A phenylalanine sits in a loop of our target, the EF-Tu/EF1A C-terminal domain-containing protein from Paenibacillus, offering an aromatic ring for a binder to lean on. The same site includes an acidic stretch running into a helix. Facing it is an antibody Fv, whose residues are marked HC (heavy chain) or LC (light chain) and numbered sequentially along each chain.

Target: MLLLTASISYENVPFNISVKMRPSIDFGNGFSYSGIITPADKIEMFIMNKWYTVDINMFTVDEEVFGSISEMVKKGCIFKMKAGNNVVGRGRIIDFLFIQ

Starting antibody: VH: QVQLVQSGAEVKKPGSSVKVSCKASGYSFLIFSINWVRQAPGQGLEWMGRIGLRRGKTDYNGKFKGRVTITADKSTSTAYMELSSLRSEDTAVYYCARRNLDTGGLVYWGQGTLVTVSS VL: DIVMTQTPLSLPVTPGEPASISCRSSKSLVDIYNYVTLYWYLQKPGQSPQLLIYQVSDRASGVPDRFSGSGSGTDFTLKISRVEAEDVGVYYCAQKLRYTITFGGGTKVEIK

Folding the sequences together gives this model.
């Protein structure tokens, strides 16, 4: 599995977002990957247009998937957050760890 | 648009082998492994093994490791499962399947290939 | 190796009534970083399996909310709050350990 520490902001939505929501993460390669988000601070909601430090568990990224995206998974890399086909936010990778 | 199309039904004698194909389309073949799952008549699902397409790495169910060989041809986007030393209990429908990235579960399945082992 | 044991093997139900299917693993499924690799599949008559539930309790796309999953450790449950005729088929739990997938033996749900 791929673990990210990232800075994220929800944007382009009419309301604040529950921390339990699971966005799809798009690194710009045309694929979206499910992520489980855990905020660094104890919060229940993400306020729109505010930046938060989070951990993201990319639980569908195994060794083979990681091999296909490893050039895009780097410190400072920008990613989109999606709900279905709609971009609902963005993030920047602070750090990552791939666990077999 | 993701499709997995398998080769047709086969009738085999005990002691022979069978090779089932699974042609993939509608996605980048190298990103995803292909899994093989079988189902004997009236019985449950049984995972046989998988092949990772990027490096060709295989993992097998220990029940089948000595008799199953899974390969792939990247140029034709086709995976193969070969089962040797066939027995009557190998009579089953054989599926290829691929997971999706949203859930990690097997979401895309081939149509199945009936292999009948009879004397 | 992990063994997944389902009960019951056969579950006749009256339409509109609830159904409950149990799945037990021979080893505890450990939660690592809020992730447990437990799935539920439905195979309708004459069809390939379809994913219903992943991550113990999360419904796959298009799965009605009458389906719910729960459990932890060794014990997991799939519930159907009100069974409909289209829900007939064989239900399988499954777990994934790295690349290995282990299916339960299956539970046949049918209308009585």
């Amino acid at each position: 599995m791929l673990l990210l520490t990232a800075s994220i902001s929800y944007e382009n939505v009419p309301f604040n977002i529950s921390v339990k929501m699971r966005p799809s993460i798009d690194f710009g390669n045309g694929f979206s990957y499910s992520g489980i988000i855990t905020p660094a601070d104890k919060i229940e909601m993400f306020i729109m247009n505010k930046w938060y430090t989070v951990d993201i568990n990319m639980f569908t990224v195994d060794e083979e998937v990681f091999g296909s995206i490893s050039e895009m998974v780097k410190k400072g890399c920008i990613f989109k957050m999606k709900a279905g086909n709609n971009v609902v936010g963005r993030g920047r990778i602070i750090d990552f760890l791939f666990i077999q | 648009q993701v499709q997995l199309v398998q080769s047709g039904a086969e009738v085999k004698k005990p002691g022979s082998s069978v090779k089932v194909s699974c042609k993939a389309s509608g996605y980048s073949f190298l990103i995803f492994s292909i899994n093989w799952v079988r189902q004997a008549p009236g019985q449950g699902l049984e995972w046989m093994g998988r092949i990772g397409l990027r490096r060709g790495k295989t993992d097998y169910n220990g029940k089948f490791k000595g008799r199953v060989t899974i390969t792939a041809d990247k140029s034709t986007s086709t995976a193969y499962m070969e089962l040797s030393s066939l027995r009557s209990e190998d009579t089953a429908v054989y599926y290829c399947a691929r997971r999706n990235l949203d859930t990690g579960g097997l979401v895309y399945w081939g149509q199945g290939t009936l292999v009948t082992v009879s004397s | 190796d992990i063994v997944m044991t389902q009960t019951p093997l056969s579950l006749p139900v009256t339409p509109g009534e609830p159904a409950s299917i149990s799945c037990r693993s021979s080893k505890s499924l450990v939660d690592i970083y809020n992730y447990v690799t437990l799935y539920w599949y439905l195979q309708k008559p004459g069809q390939s399996p379809q994913l219903l539930i992943y991550q113990v309790s999360d419904r796959a796309s298009g799965v009605p909310d009458r389906f719910s999953g729960s459990g932890s450790g060794t014990d997991f449950t799939l519930k159907i709050s009100r069974v409909e005729a289209e829900d007939v088929g064989v239900y399988y739990c499954a777990q994934k350990l790295r690349y290995t997938i282990t299916f339960g033996g299956g539970t046949k749900v049918e209308i009585k």

All structures and binding effects here are computed, not measured.

At the start, HC Leu101 nestles against target Phe31, Tyr33 and Val65, basic HC residues pair with target Asp62, Glu63 and Glu64, and LC tyrosines cover target Leu3 and Phe59. Each variant builds on the best design so far, called the reference.

Would HC Asp102→Glu, HC Thr103→Ser and LC Asn34→Gly be a step backward?

Result: No, a predicted step forward, and all three carry over. The CDR-H3 contacts persist, including the backbone hydrogen bond from HC position 102 to target Ser34. In CDR-L1, glycine gives up a faint touch on target Ile36 and Thr38, while neighbouring LC Tyr35 moves from target Phe59 to Ile36 and Asn57. That repacking may help.

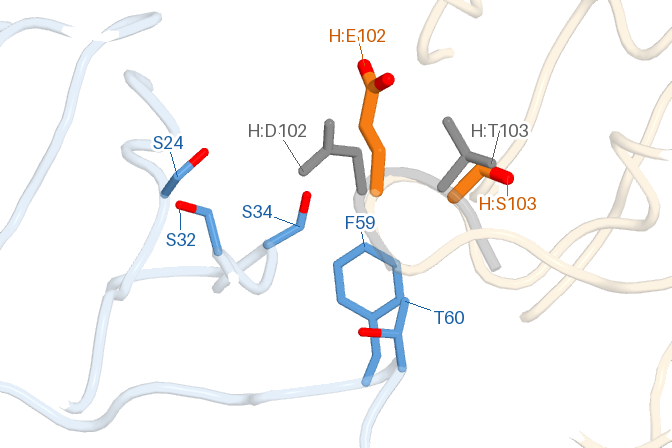
HC Asp102→Glu and Thr103→Ser near target Ser34, Phe59 and Thr60, with old side chains gray, new ones orange and target residues blue. In every panel, a dashed line is a polar contact in that particular model; the description keeps to bonds found in a majority of the models.

Claim: the variant with HC Lys57→Arg, HC Gly104→Ala and LC Tyr33→Arg binds better than the reference. Agree or disagree?

Result: Disagree; it is predicted to bind far worse. No reliable complex emerges, so we can only reason from the old contacts. LC Tyr33 in CDR-L1 lies against target Met1, Leu3 and Ile99, a greasy patch that probably suits a charged arginine poorly.

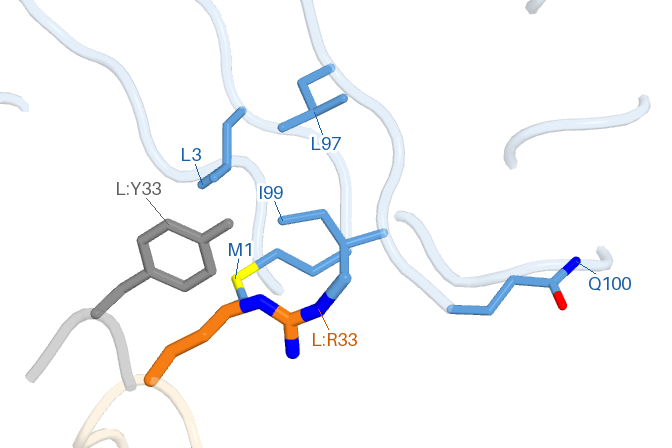
LC Tyr33→Arg beside target Met1, Leu3 and Ile99.

Does the variant with HC Asn100→Asp, HC Leu101→Ile, LC Tyr33→Trp and LC Tyr99→Trp retain less affinity than the reference?

Result: Yes, far less is predicted, and its placement is uncertain. Three packing residues change shape at once, including LC Tyr99 in CDR-L3, which rests on target Asp62. The tryptophans may be too bulky, and the aspartate brings negative charge toward an acidic site.

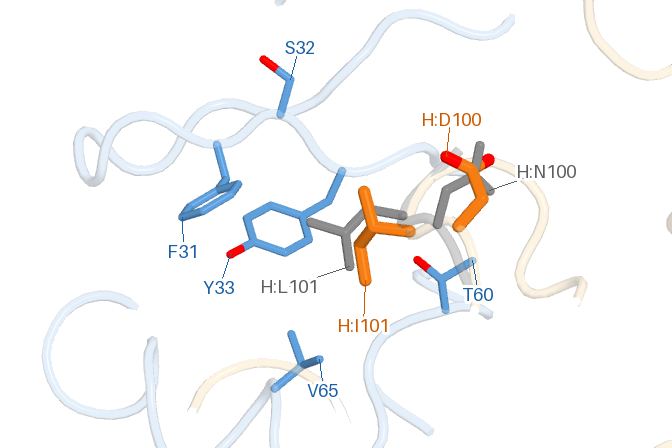
HC Leu101→Ile and Asn100→Asp with target Phe31, Tyr33, Thr60 and Val65.

Would HC Leu101→Ile, HC Glu102→Thr and LC Tyr99→Glu set this binder back?

Result: Yes, modelled binding worsens sharply, again without a dependable structure. Isoleucine branches closer to the backbone than leucine and might spoil the fit against target Phe31, Tyr33 and Val65. But the new LC glutamate could also repel target Asp62 and Glu63, so the cause stays open.

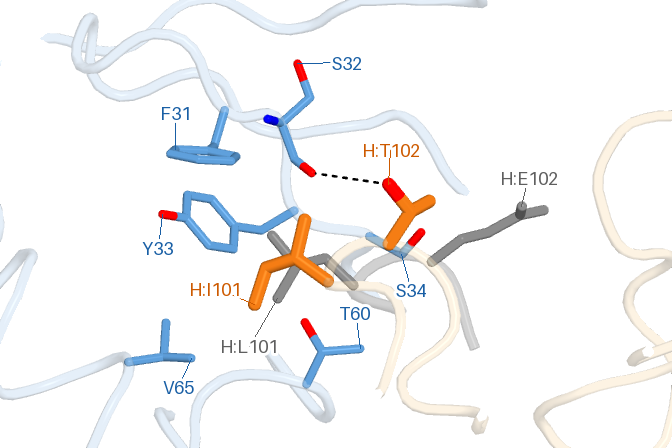
HC Leu101→Ile and Glu102→Thr with target Phe31, Tyr33, Ser34 and Val65.

Claim: HC Lys57→Arg, HC Arg99→His and LC Tyr99→Lys make a better binder. Agree or disagree?

Result: Agree, predicted binding improves, and this becomes the reference. HC Arg57 in CDR-H2 forms a salt bridge with target Glu63, which the lysine only grazed. LC Lys99 lies against target Gln100, and the CDR-H2 backbone gains hydrogen bonds to target Glu64. These gains apparently outweigh the lost salt bridges, including the one from HC Arg99 to target Asp62.

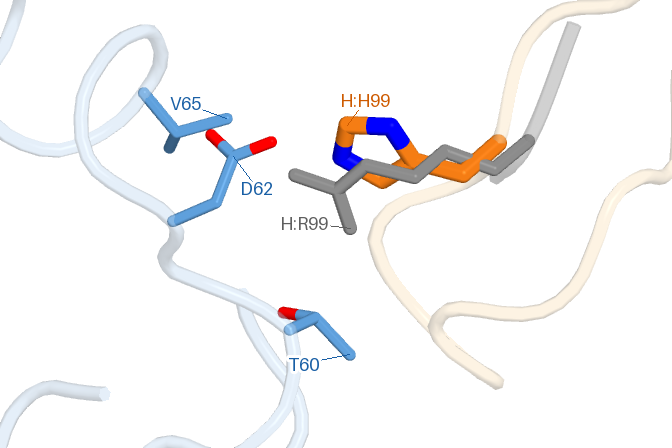
HC Arg99→His near target Thr60, Asp62 and Val65.

Does the variant with HC Leu30→Tyr, HC Leu53→His, LC Tyr35→Leu and LC Asp58→Gln retain less affinity?

Result: Yes, it is expected to retain less. Neutral glutamine cannot keep the salt bridge between LC Asp58, in CDR-L2, and target Arg22. LC Leu35 meets target Phe59 instead of Ile36 and Asn57, and HC position 53 loses its backbone hydrogen bond to target Glu64. Salt bridges regained elsewhere seem not to compensate.

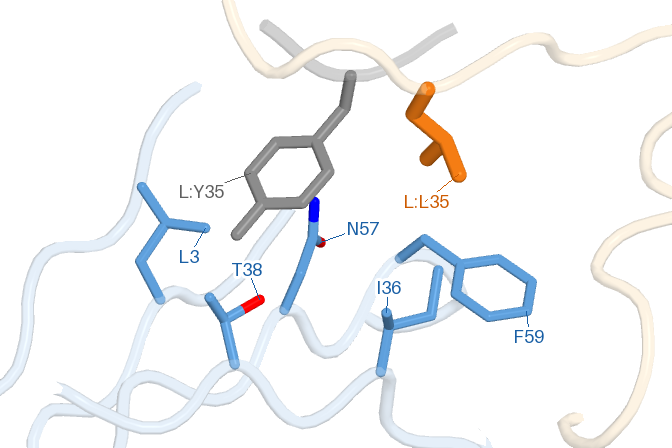
LC Tyr35→Leu among target Ile36, Asn57 and Phe59.

Would HC Ser28→Pro, HC Ile31→Phe, HC Ile34→Met and LC Leu97→Glu be a step backward?

Result: No, the prediction is a step forward, and all four are kept. In CDR-H1, HC Pro28 adds packing against target Phe31, plausibly because proline's ring sits well on an aromatic face. HC Phe31 keeps the isoleucine's partners, target Phe31 and Ser68. The other two substitutions make no lasting contact, though LC Arg98 gains a hydrogen bond to the backbone of target Gln100.

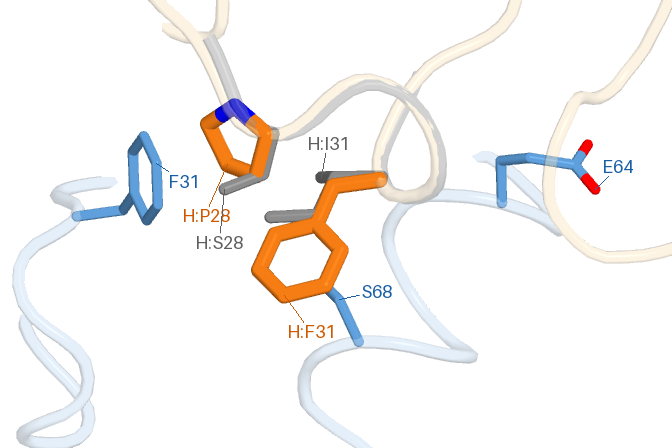
HC Ile31→Phe and Ser28→Pro with target Phe31, Glu64 and Ser68.

Claim: restoring starting residues with HC His99→Arg, Glu102→Asp and Ser103→Thr beats the reference. Agree or disagree?

Result: Disagree; computed binding is much worse. HC Arg99 recovers its salt bridge with target Asp62, but HC positions 101 and 102 both lose backbone hydrogen bonds to target Ser34. The seating of CDR-H3 may matter more than an extra charge pair.

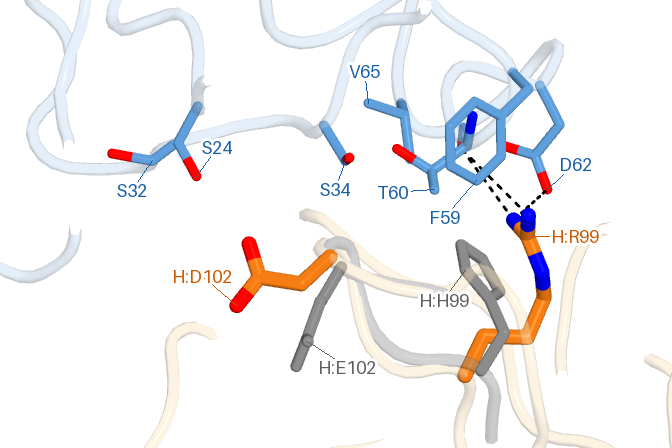
HC Glu102→Asp and His99→Arg near target Ser34, Thr60 and Asp62.

Do HC Leu53→Thr, HC Arg55→Lys, HC Asn100→His and LC Tyr35→Gln leave the binder with less affinity?

Result: Yes, predicted affinity falls, despite some new hydrogen bonds. HC Lys55 drops the arginine's salt bridge with target Glu63. LC Gln35 still meets target Ile36 but not Asn57, and LC Tyr54 comes away from target Phe59. A flexible amide may be a poor stand-in for a broad ring.

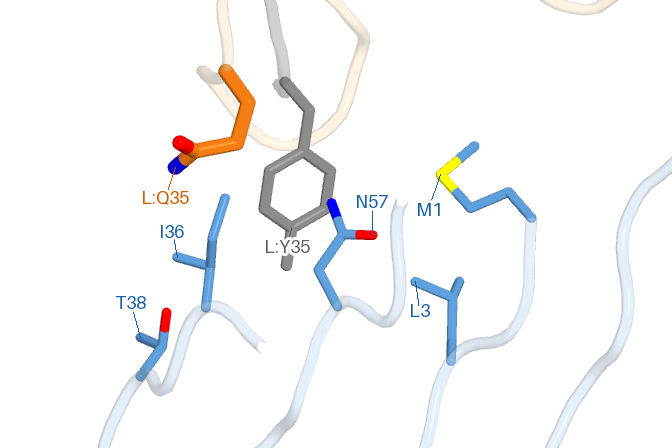
LC Tyr35→Gln beside target Ile36, Thr38 and Asn57.

Would HC Ser103→Gly, LC Tyr33→Glu and LC Tyr35→Pro be a setback?

Result: Yes, predicted binding worsens greatly, with no trustworthy bound arrangement. CDR-L1 loses both rings that cover target Met1, Leu3, Ile99, Ile36 and Asn57. An acid and a small, rigid proline seem unlikely to replace them on this mostly nonpolar surface.

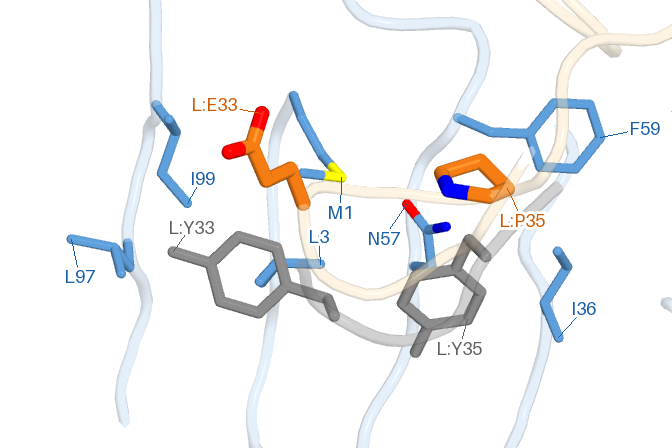
LC Tyr35→Pro and Tyr33→Glu, overlaid on the reference pose, near target Leu3, Ile36 and Asn57.

Claim: HC Phe31→Ile, Arg55→Lys and Ser103→Thr improve on the reference. Agree or disagree?

Result: Disagree; predicted binding is about equal, so the reference stays. Either side chain at HC position 31 reaches target Phe31 and Ser68, and HC position 103 remains peripheral. The salt bridge from HC Arg55 to target Glu63 disappears, suggesting that it is dispensable and that its earlier loss was not the main problem.

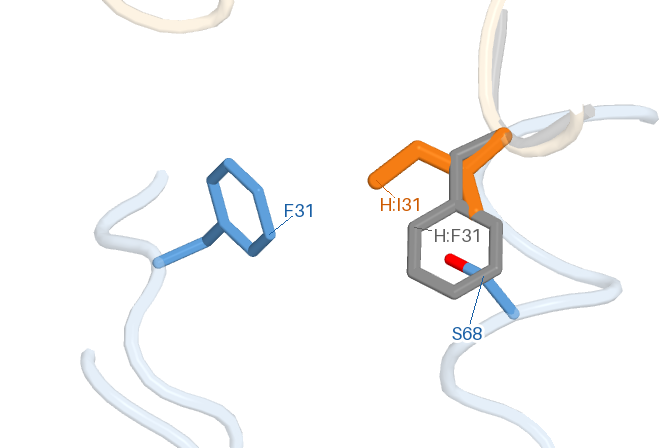
HC Phe31→Ile against target Phe31 and Ser68.

Does the variant with HC Leu30→Thr, HC Asn100→Ser and LC Ile101→Trp retain less affinity?

Result: No, it is predicted to hold more, and it becomes the reference. Both HC positions only brush the target before and after, and LC position 101 in CDR-L3 makes no stable contact, so their contacts do not explain the gain. An indirect effect is possible, since HC His99 now hydrogen bonds to the backbone of target Thr60.

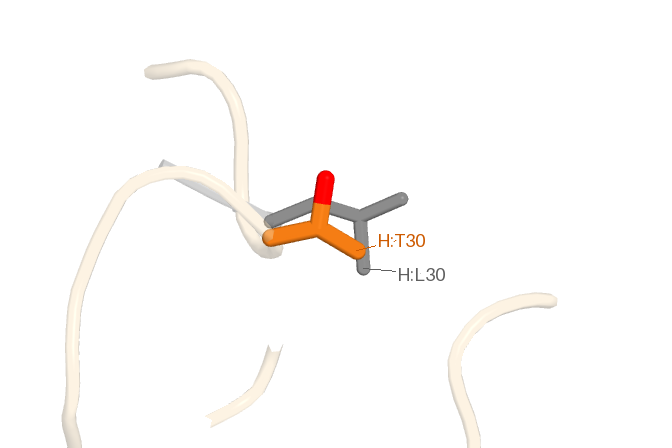
HC Leu30→Thr, with no target residue near enough to draw.

Would HC Phe32→Asn, HC Arg55→Asn, HC His99→Pro and LC Asp58→Trp be a step backward?

Result: Yes, a large one in predicted binding. LC Trp58 spreads over target Arg22, Ile36 and Phe59 but sacrifices a salt bridge. HC Asn32 loses the packing on target Val65, and HC Pro99, unable to donate a hydrogen bond, lets go of target Thr60. The backbone pairing of HC Leu101 with target Ser34 also breaks, again suggesting an unseated CDR-H3.

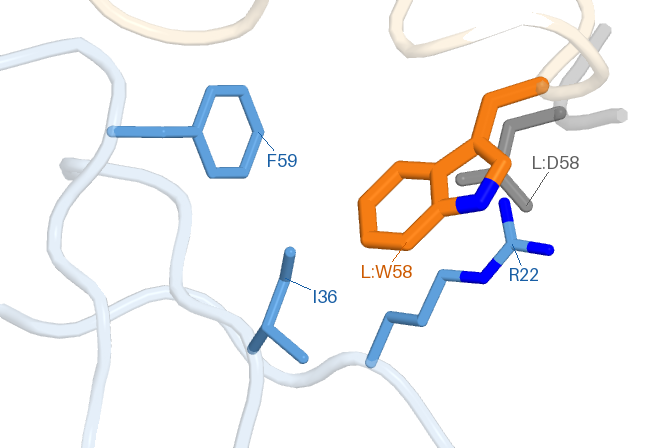
LC Asp58→Trp with target Arg22, Ile36 and Phe59.

Claim: HC Thr30→Arg, HC Arg54→Val and LC Tyr35→His give a better binder. Agree or disagree?

Result: Disagree; it is modelled to bind worse. HC Val54 trades target Gly67 for Glu63 and Glu64, while the smaller ring of LC His35 keeps target Ile36 but loses Asn57. HC Phe31 also slips off target Phe31, so reduced aromatic packing is a plausible cause.

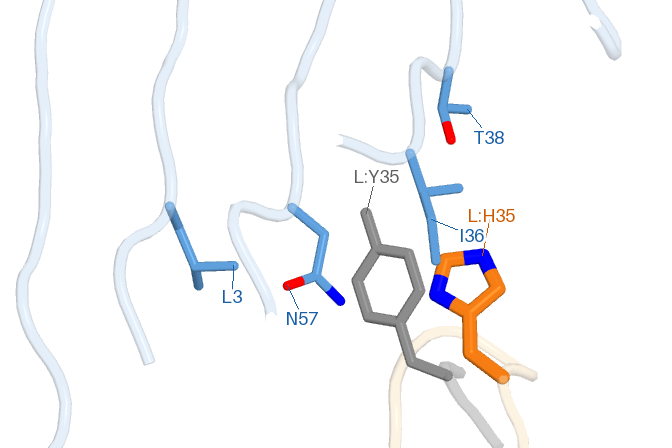
LC Tyr35→His near target Leu3, Ile36 and Asn57.

Does the variant with HC Pro28→Asn, Phe32→Arg and Gly52→Asp retain less affinity?

Result: Yes, far less by prediction, and no convincing complex forms. Polar side chains replace the CDR-H1 rings resting on target Phe31 and Val65. In CDR-H2, aspartate adds bulk and negative charge beside target Glu64. Either change could plausibly disrupt the interface.

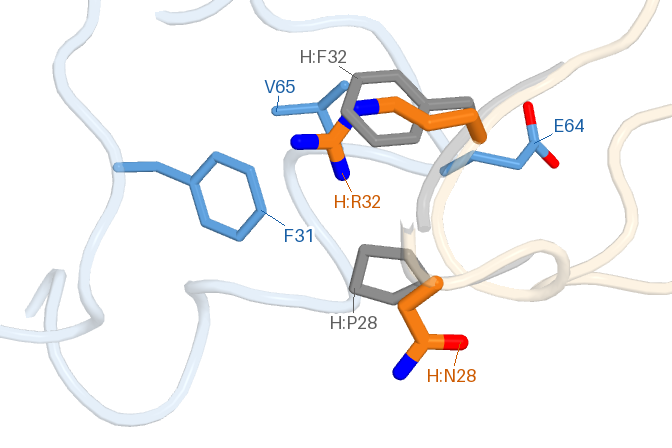
HC Phe32→Arg and Pro28→Asn, overlaid on the reference pose, with target Phe31, Glu64 and Val65.

Would HC Ser33→Ala, HC Leu53→Pro, LC Val30→Glu and LC Thr37→Pro set the binder back?

Result: No, predicted binding moves forward, and the substitutions are kept. HC Ala33 in CDR-H1 settles against target Glu64, which serine only skimmed, and neighbouring HC Phe32 gains contact with target Phe31. The other new residues have no persistent target contact, though the prolines might help by stiffening their loops.

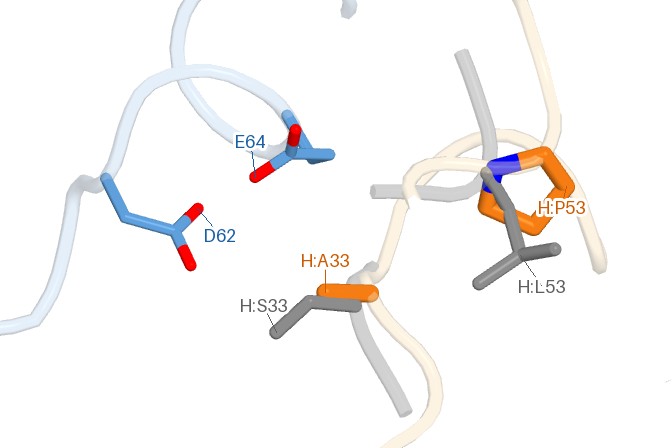
HC Ser33→Ala and Leu53→Pro near target Asp62 and Glu64.

That variant is the best overall, predicted to bind far better than the starting antibody.

Final antibody: VH: QVQLVQSGAEVKKPGSSVKVSCKASGYPFTFFAMNWVRQAPGQGLEWMGRIGPRRGRTDYNGKFKGRVTITADKSTSTAYMELSSLRSEDTAVYYCARHSLESGGLVYWGQGTLVTVSS VL: DIVMTQTPLSLPVTPGEPASISCRSSKSLEDIYGYVPLYWYLQKPGQSPQLLIYQVSDRASGVPDRFSGSGSGTDFTLKISRVEAEDVGVYYCAQKERKTWTFGGGTKVEIK

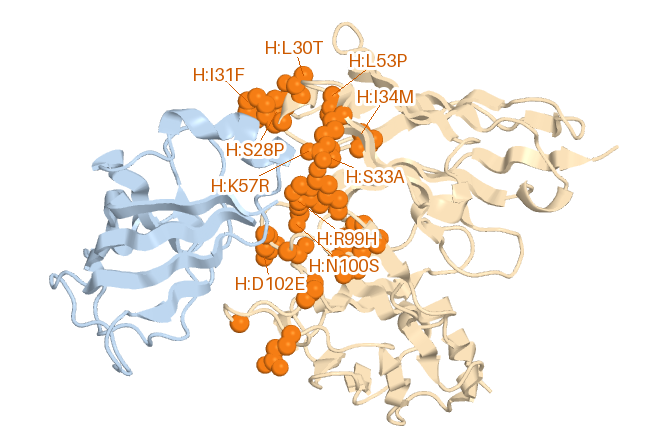
The final complex, with the target pale blue, the binder pale orange and side chains that differ from the start as orange spheres.

So what does this target want? Substitutions always come in groups here, so lessons about single positions are inferences. Around target Phe31 and Val65, the predictions favor a nonpolar cluster: HC Pro28, Phe32 and Leu101, with phenylalanine or isoleucine at HC position 31. They also favor a CDR-H3 carrying HC His99 and Glu102, hydrogen bonded to target Thr60 and Ser34.

For the acidic stretch at target Asp62 to Glu64, the favored partners are basic: HC Arg50, HC Arg57 and LC Lys99. Target Arg22 takes an acid, LC Asp58, while the surface around target Leu3, Ile36, Asn57 and Phe59 takes the rings of LC Tyr33 and Tyr35.

The predictions argue against replacing either tyrosine or LC Asp58, putting isoleucine at HC position 101, or making HC position 32 polar. They also disfavor gaining a salt bridge at the cost of the backbone hydrogen bonds between CDR-H3 and target Ser34.